# Shaping a nanobody against a BRCT domain of PAX-interacting protein 1

Target, a BRCT domain of mouse PAX-interacting protein 1: PGGKPCSQHIISVTGFVDNDRDDLKLMAYLAGAKYTGYLCRSNTVLICKEPSGLKYEKAKEWRIPCVNAQWLGDILLGNFEALRQVQYS

Starting nanobody: DVQLQASGGGSVQAGGSLRLSCVASQNILNFPLMGWYRQVPGSQRERVALIARRIIDYAGSVEGRFTISRDNAKNSIYLQMNNLKPEDSAVYYCRALKREFYWGQGTQVTVSS

Structure prediction before any mutation:
Amino acid sequence: PGGKPCSQHIISVTGFVDNDRDDLKLMAYLAGAKYTGYLCRSNTVLICKEPSGLKYEKAKEWRIPCVNAQWLGDILLGNFEALRQVQYS
Amino acid sequence: DVQLQASGGGSVQAGGSLRLSCVASQNILNFPLMGWYRQVPGSQRERVALIARRIIDYAGSVEGRFTISRDNAKNSIYLQMNNLKPEDSAVYYCRALKREFYWGQGTQVTVSS
């Protein structure tokens, strides 16, 4: 939907399973973002449960910002300061 | 640590109503997402309703019958369940996101025909 705070983001996630991953996908949609199950160079942010794993390592290599789930949650609450933060580097 | 206490479950005839409550141990203004899931034995927990600020999302099977609401003063969310059907029988779980995802203890809802 138009006017969403993450409309320019292409989000992927790592370390989340089942309901947690499904909720993050829904939250990404509600924030206006695209969501991919994979990580590629065109992704703009990776949401990590922990700073570990293959996606995390690739995101660091490709200099894709790595954040936690609270990043997306804060944006949905209207706390747009989160848009500038990298929480895992 | 976040603790979520759900209550209000019980037995009711089809067509009846129940209201579930979930009280959080912390100020819910700090929770970007809260909501309700439900589970029947042998299945994954399924989303029922989510609330983030003023954005509300319902599962299609409950839309129009269930209403999620929030009372910040009581650190609580509620699920008003109207026109209940036997297929709504499940354990209902309160859920929240802060830094991590949290689950409350379940409350059983049983709807008999």

The site is helical. One part presents the target's polar N19 and acidic D20, D22 and D23. The rest is largely nonpolar, including L24, L26, M27, L30, G73, L76 and L77. The starting nanobody meets the polar part with Y37, R95 and W103, and lays P32, L33, I55, L97 and F101 against the nonpolar surface.

Residues are numbered sequentially along each chain, without an antibody scheme. All structures and binding effects here are computed rather than measured. Each step modifies the best design so far, called the parent, and every substitution is in the nanobody.

## 1. R53W, D57I and F101N

Together, R53W, D57I and F101N are predicted to destabilize the complex severely. No reliable pose emerges. In the parent, R53 hydrogen-bonds to the backbone of target L77, D57 rests on target L26, and F101 covers target F16, D20, D23 and L24. Losing that broad aromatic contact is a plausible cause, though not an isolated one. The parent stays.

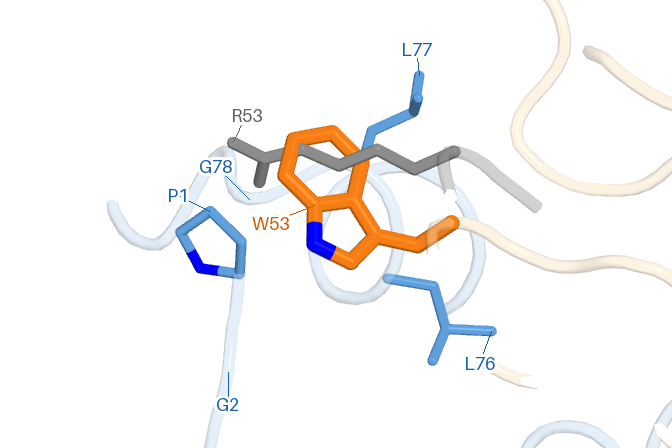
R53W near target L76, L77 and G78, with the old side chain gray, the new one orange and target residues blue. Throughout, dashed lines are the polar contacts of just the one model drawn; some don't hold up in repeat predictions, and the text doesn't count them.

## 2. A52V and R99G

With A52V and R99G, predicted affinity increases. In CDR2, valine reaches target L30, whereas alanine had no consistent contact. In CDR3, R99 only grazed the target, but the backbone of G99 hydrogen-bonds to target Q70, perhaps because glycine lets the loop settle closer. R53 also gains a hydrogen bond to the backbone of target L76. Both substitutions are carried forward.

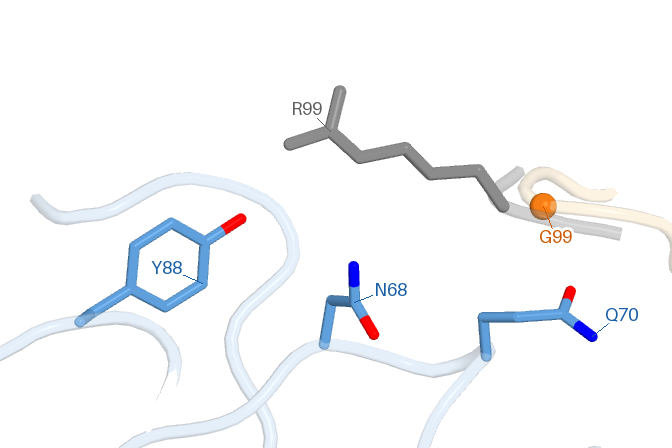
R99G beside target N68, Q70 and Y88.

## 3. D57V and L97F

The calculation favors D57V with L97F. The larger ring at 97 keeps leucine's contact with target M27 and extends to A69, plausibly filling more nonpolar space. V57 makes no lasting contact, where aspartate brushed target L26. Elsewhere, R47 gains a salt bridge to target D23 and P32 reaches target L76, while F101 leaves target F16. This variant becomes the parent.

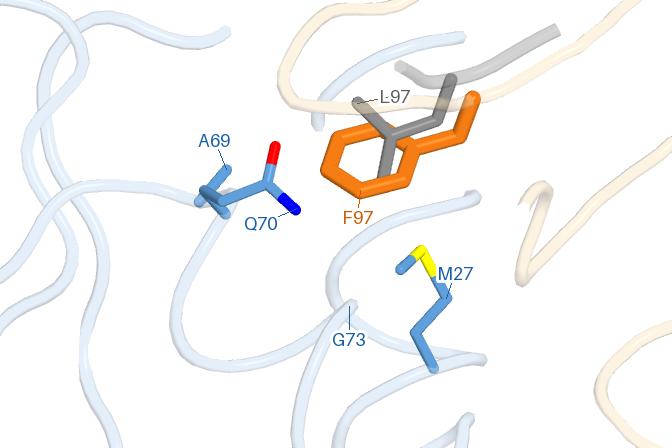
L97F among target M27, A69, Q70 and G73.

## 4. F97Y and F101Y

F97Y and F101Y rank far worse, and the complex cannot be modelled with confidence. Each adds just a hydroxyl to a CDR3 ring. Both parent rings lie against target M27, and F101 also meets target L24, so the hydroxyls may be crowded or poorly solvated. Neither is kept.

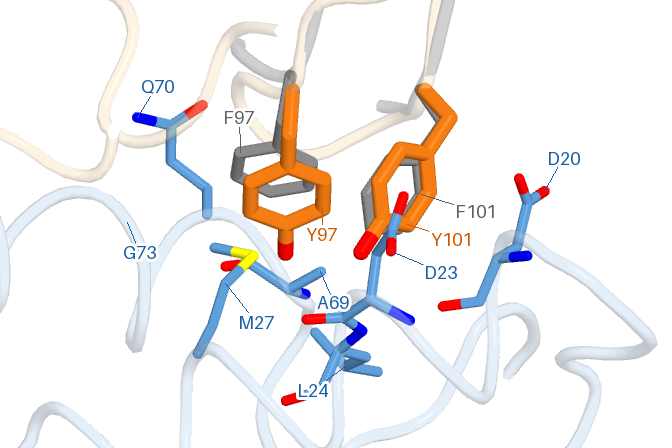
F97Y and F101Y overlaid on the parent's pose, with target D20, D23, L24, M27, A69, Q70 and G73.

## 5. L33I and G99R

Combining L33I with G99R is computed to be unfavorable. Isoleucine, branched nearer the backbone, holds target M27 but loses D23. The restored arginine hydrogen-bonds to target Q70 and leans against it, replacing glycine's backbone bond. P32 and Y37 each lose a packing contact too, suggesting a looser fit. The parent stands.

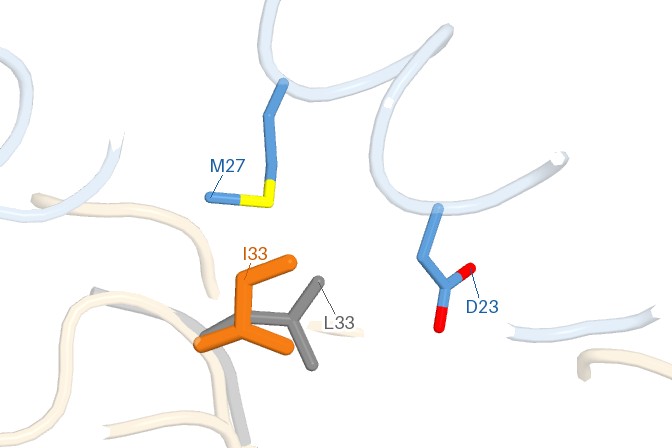
L33I next to target D23 and M27.

## 6. F31I and I55L

F31I and I55L leave predicted affinity essentially unchanged. Either side chain at 31 only skims target L77, and leucine at 55 sits on target L30 as isoleucine did. These nonpolar exchanges appear interchangeable, and neither is adopted.

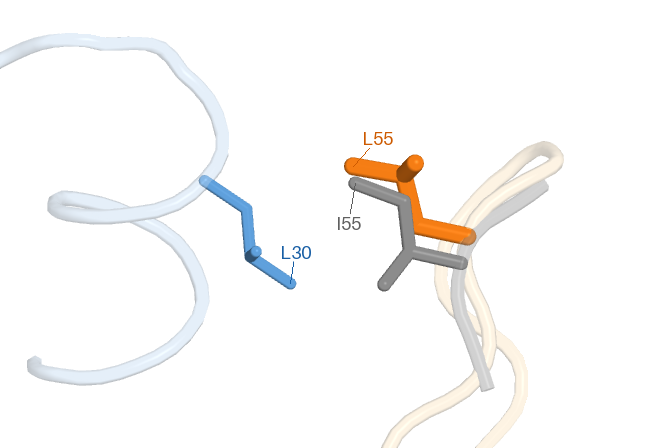
I55L beside target L30.

## 7. I55Y and F97Y

Predicted affinity decreases with I55Y and F97Y. Y55 stays on target L30. Y97 keeps the contacts with target M27 and A69 and adds hydrogen bonds to the backbone of A69 and Q70. The contacts do not explain the decline, though new hydrogen bonds need not repay the cost of stripping water from a hydroxyl. The pair is dropped.

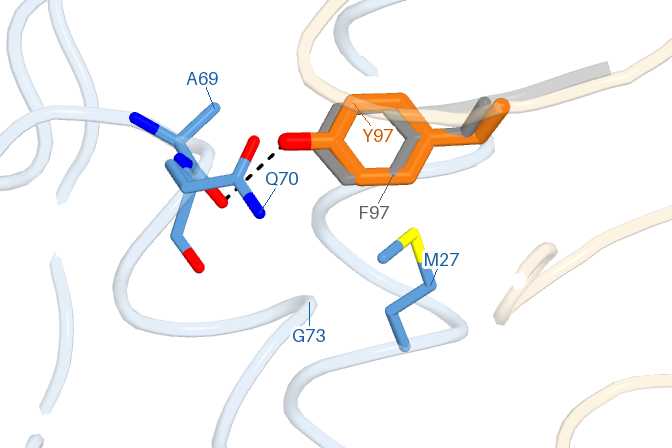
F97Y with target M27, A69, Q70 and G73.

## 8. L50I and F97Y

L50I paired with F97Y also ranks worse. I50 makes firmer contact with target L26 than leucine did, and Y97 forms the same backbone bonds, but framework Y37 no longer packs against target N19 and D23. Tyrosine at 97 has now lost with three different partners, which implicates it without testing it alone. The parent is retained.

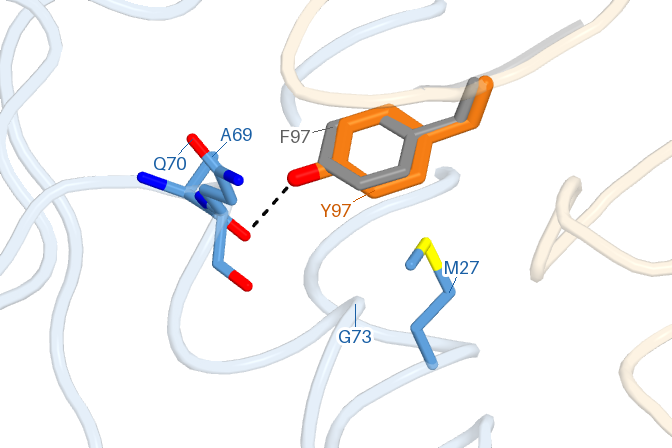
Target M27, A69, Q70 and G73 around F97Y.

## 9. L33Y and R53A

The pair L33Y and R53A is computed to be about neutral. Y33 preserves leucine's packing on target D23 and M27 and adds a hydrogen bond to D23. A53 still touches target L76 but gives up arginine's bond to its backbone. Either both changes matter little or they cancel, and neither is kept.

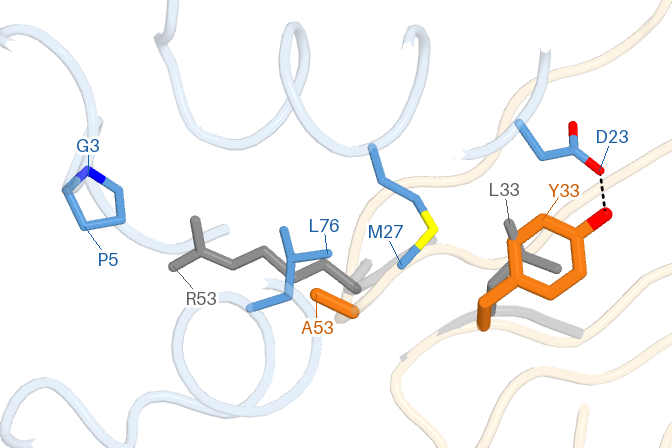
L33Y and R53A with target D23, M27 and L76.

## 10. R95K and F101A

R95K and F101A are predicted to destabilize the complex. Lysine keeps the salt bridges to target D20 and D23 but loses arginine's packing and backbone hydrogen bond at N19. Alanine vacates nearly all the surface F101 covered. F97 shifts toward target D20 and L24 and away from A69, and G99 loses its bond to target Q70. Preserving charge is apparently not enough for this pair, so the parent stays.

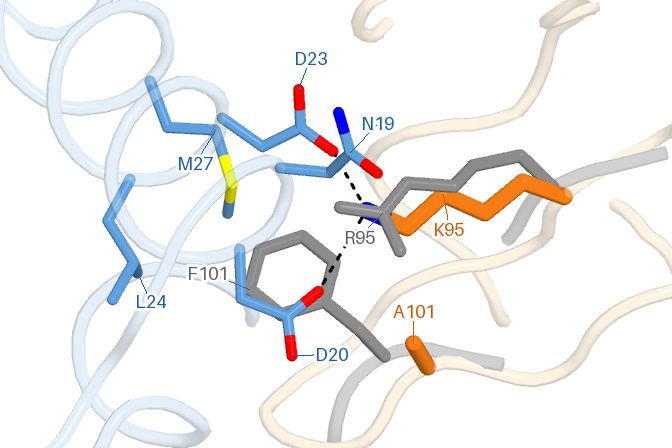
R95K and F101A near target N19, D20, D23, L24 and M27.

## 11. F31Y, L50R and K98R

With F31Y, L50R and K98R, the ranking hardly moves. Unlike leucine, R50 forms a salt bridge to target D23, but R47 switches from that aspartate to target D22. The extra charge may largely redistribute pairings. Y31 remains peripheral, and R98 loses lysine's faint contact with target Q70. None is carried forward.

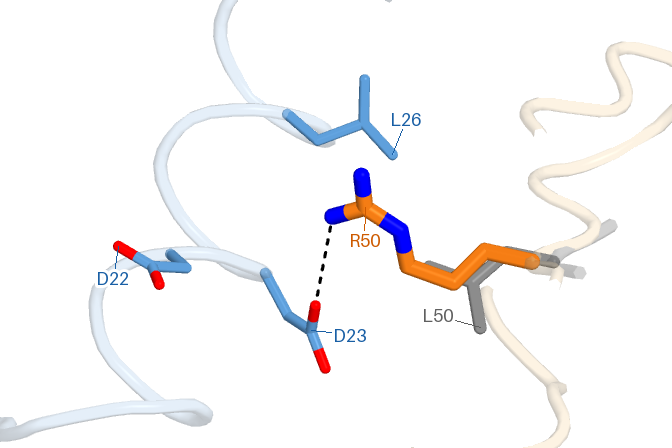
L50R beside target D22, D23 and L26.

## 12. F31L and R53K

F31L and R53K rank level with the parent, which is retained. L31 is as marginal to target L77 as phenylalanine was. K53 lies against target L76 without arginine's backbone hydrogen bond, again suggesting that this bond is dispensable.

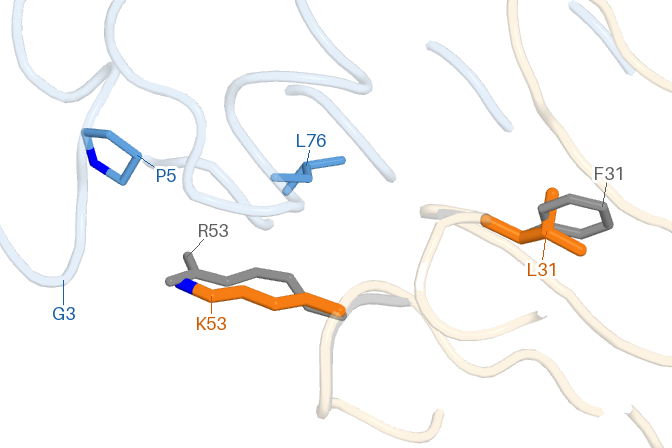
F31L and R53K with target G3, P5 and L76.

## 13. F31W and R53T

The calculation neither favors nor disfavors F31W with R53T. Even tryptophan at 31 merely brushes target L77. Threonine at 53 trades the hydrogen bond for packing across target L76 and L77. Both positions appear tolerant, and the parent continues.

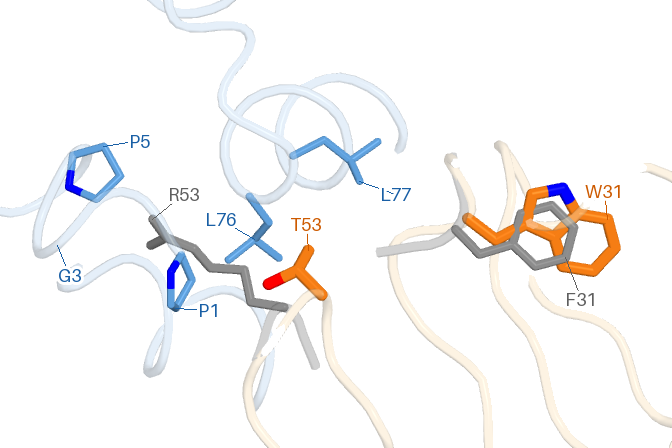
F31W and R53T with target P1, G3, P5, L76 and L77.

## 14. P32Y, V52L and F97W

Predicted affinity falls sharply with P32Y, V52L and F97W. All three side chains grow. Y32 adds hydrogen bonds to target Q70 and D74, W97 spreads to target L24 and G73, and L52 moves from target L30 to L76. Meanwhile L33 and Y37 lose their packing on target D23. The added bulk may push the nanobody out of register, and the variant is discarded.

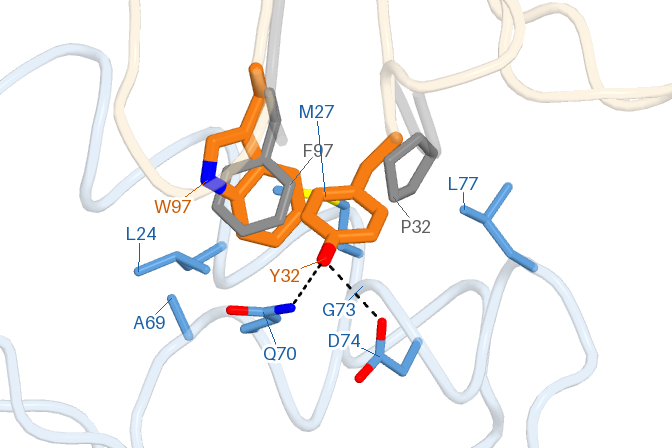
P32Y and F97W with target L24, M27, A69, Q70, G73, D74 and L77.

## 15. P32W, L33H and F101L

P32W, L33H and F101L are strongly disfavored by the calculation, which finds no dependable pose. Tryptophan replaces a compact proline facing target G73, polar histidine replaces leucine at target M27, and the ring at 101 is removed. Any of these could disrupt the fit. The parent stays.

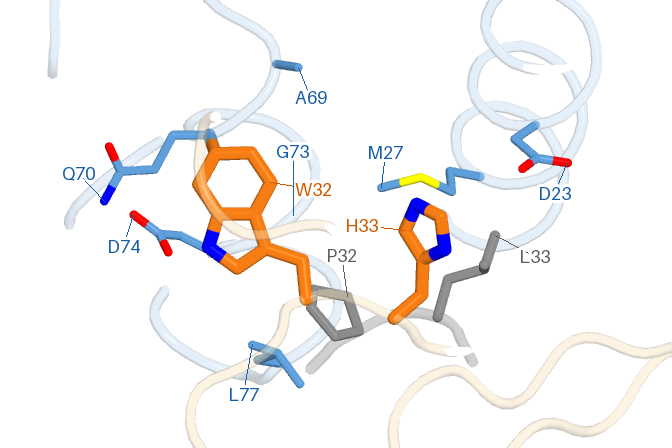
P32W and L33H with target D23, M27, G73 and L77.

## 16. N30D and P32A

N30D and P32A have little effect on predicted affinity. Nanobody residue 30 remains at the fringe of target L77, and alanine reproduces proline's contacts with target G73, L76 and L77. Small size at 32 seems to matter more than proline's ring. Neither is adopted here.

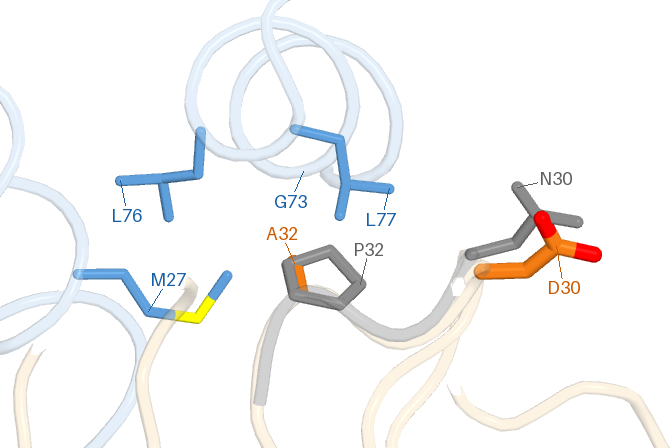
N30D and P32A with target M27, G73, L76 and L77.

## 17. N30D, R53G and I55D

The combination of N30D, R53G and I55D is predicted to stabilize the complex. D30 remains peripheral, G53 gives up the hydrogen bond and most contact with target L76, and D55 meets target L30 as isoleucine did. The new contacts arise elsewhere: R47 reaches target L26, V52 target M27, and F97 target Q70. Glycine may let CDR2 reseat, but no single cause is isolated. All three enter the parent.

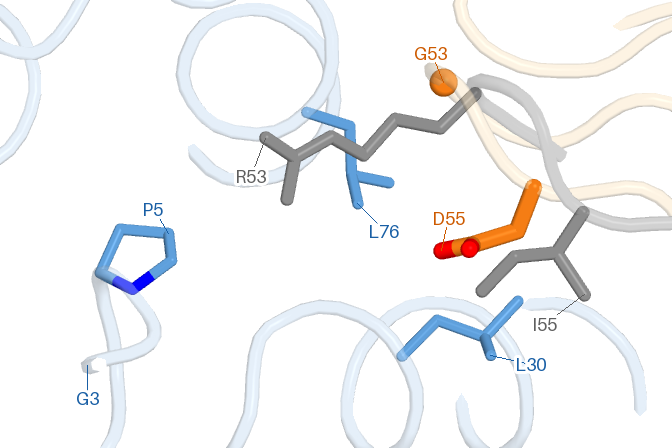
R53G and I55D with target G3, P5, L30 and L76.

## 18. D30N and P32A

D30N with P32A ranks about the same as the new parent, which stays. Residue 30 still only skims target L77, and A32 matches proline at target G73 and L77, although V52 loses target L76. Restoring asparagine at no clear cost suggests that the previous gain came mainly from CDR2.

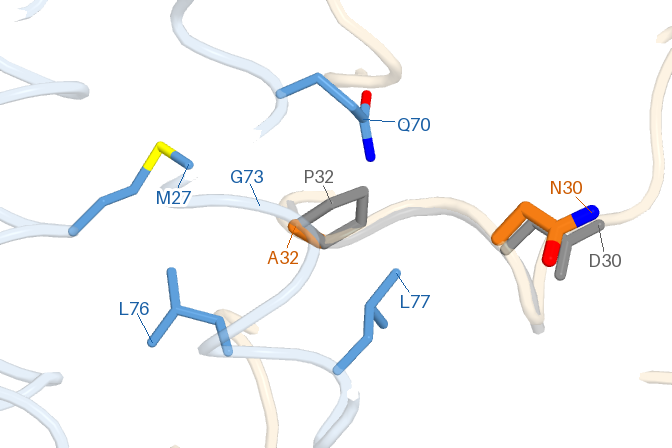
D30N and P32A with target M27, Q70, G73, L76 and L77.

## 19. D30N, P32A and E100I

D30N, P32A and E100I together are computed to be neutral. The first two behave as in step 18, and neither glutamate nor isoleucine at 100 holds a target contact, which probably explains why removing the charge matters little. The parent is unchanged.

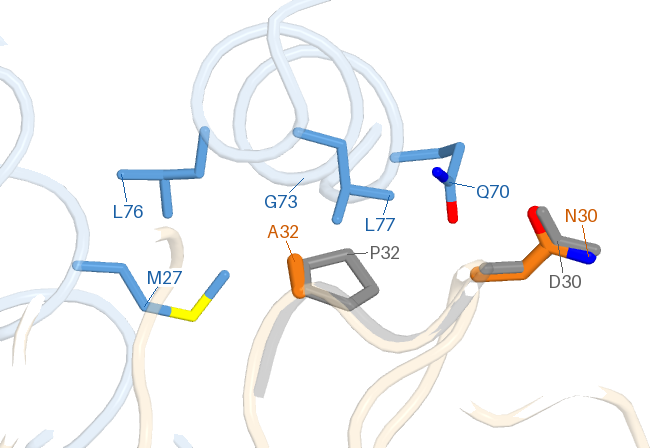
Target M27, Q70, G73, L76 and L77 around D30N and P32A.

## What the target wants from a binder

The best design, from step 17, ranks far better than the start and has a confidently predicted interface. It carries N30D, A52V, R53G, I55D, D57V, L97F and R99G.

Final nanobody: DVQLQASGGGSVQAGGSLRLSCVASQNILDFPLMGWYRQVPGSQRERVALIVGRDIVYAGSVEGRFTISRDNAKNSIYLQMNNLKPEDSAVYYCRAFKGEFYWGQGTQVTVSS

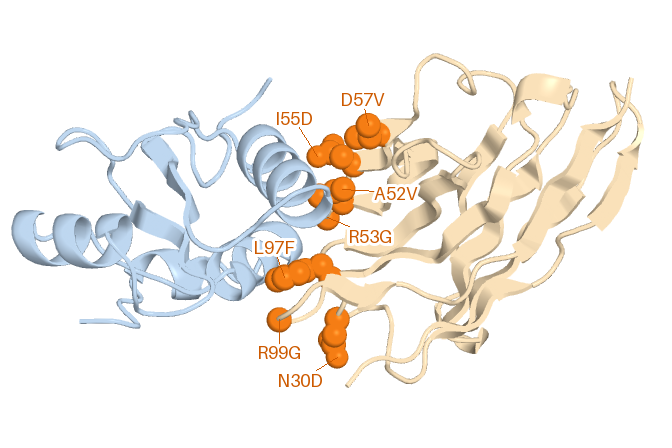
The final complex, with the target pale blue, the nanobody pale orange and side chains that differ from the start as orange spheres.

At the target's polar patch, the predictions favor arginines and hydrogen-bonding groups. Nanobody R95 pairs with target D20 and D23 and bonds to the backbone of N19, supported by R47, Y37 and W103. A further arginine at 50 brings no clear benefit.

Around target M27, they favor closely fitted nonpolar side chains: phenylalanine at 97 and 101, valine at 52 and leucine at 33, where tyrosine also appears tolerated. They also favor a small residue at 32 facing target G73, and glycine at 99, whose backbone bonds to target Q70. G53 and D55 are favored in combination, while 30, 31 and 100 appear permissive.

The changes to avoid, according to the calculation, are large aromatics at 32, tyrosine or tryptophan at 97, and replacement of F101. Each was tested only alongside other substitutions, but every variant containing one ranks worse, even those that gain hydrogen bonds.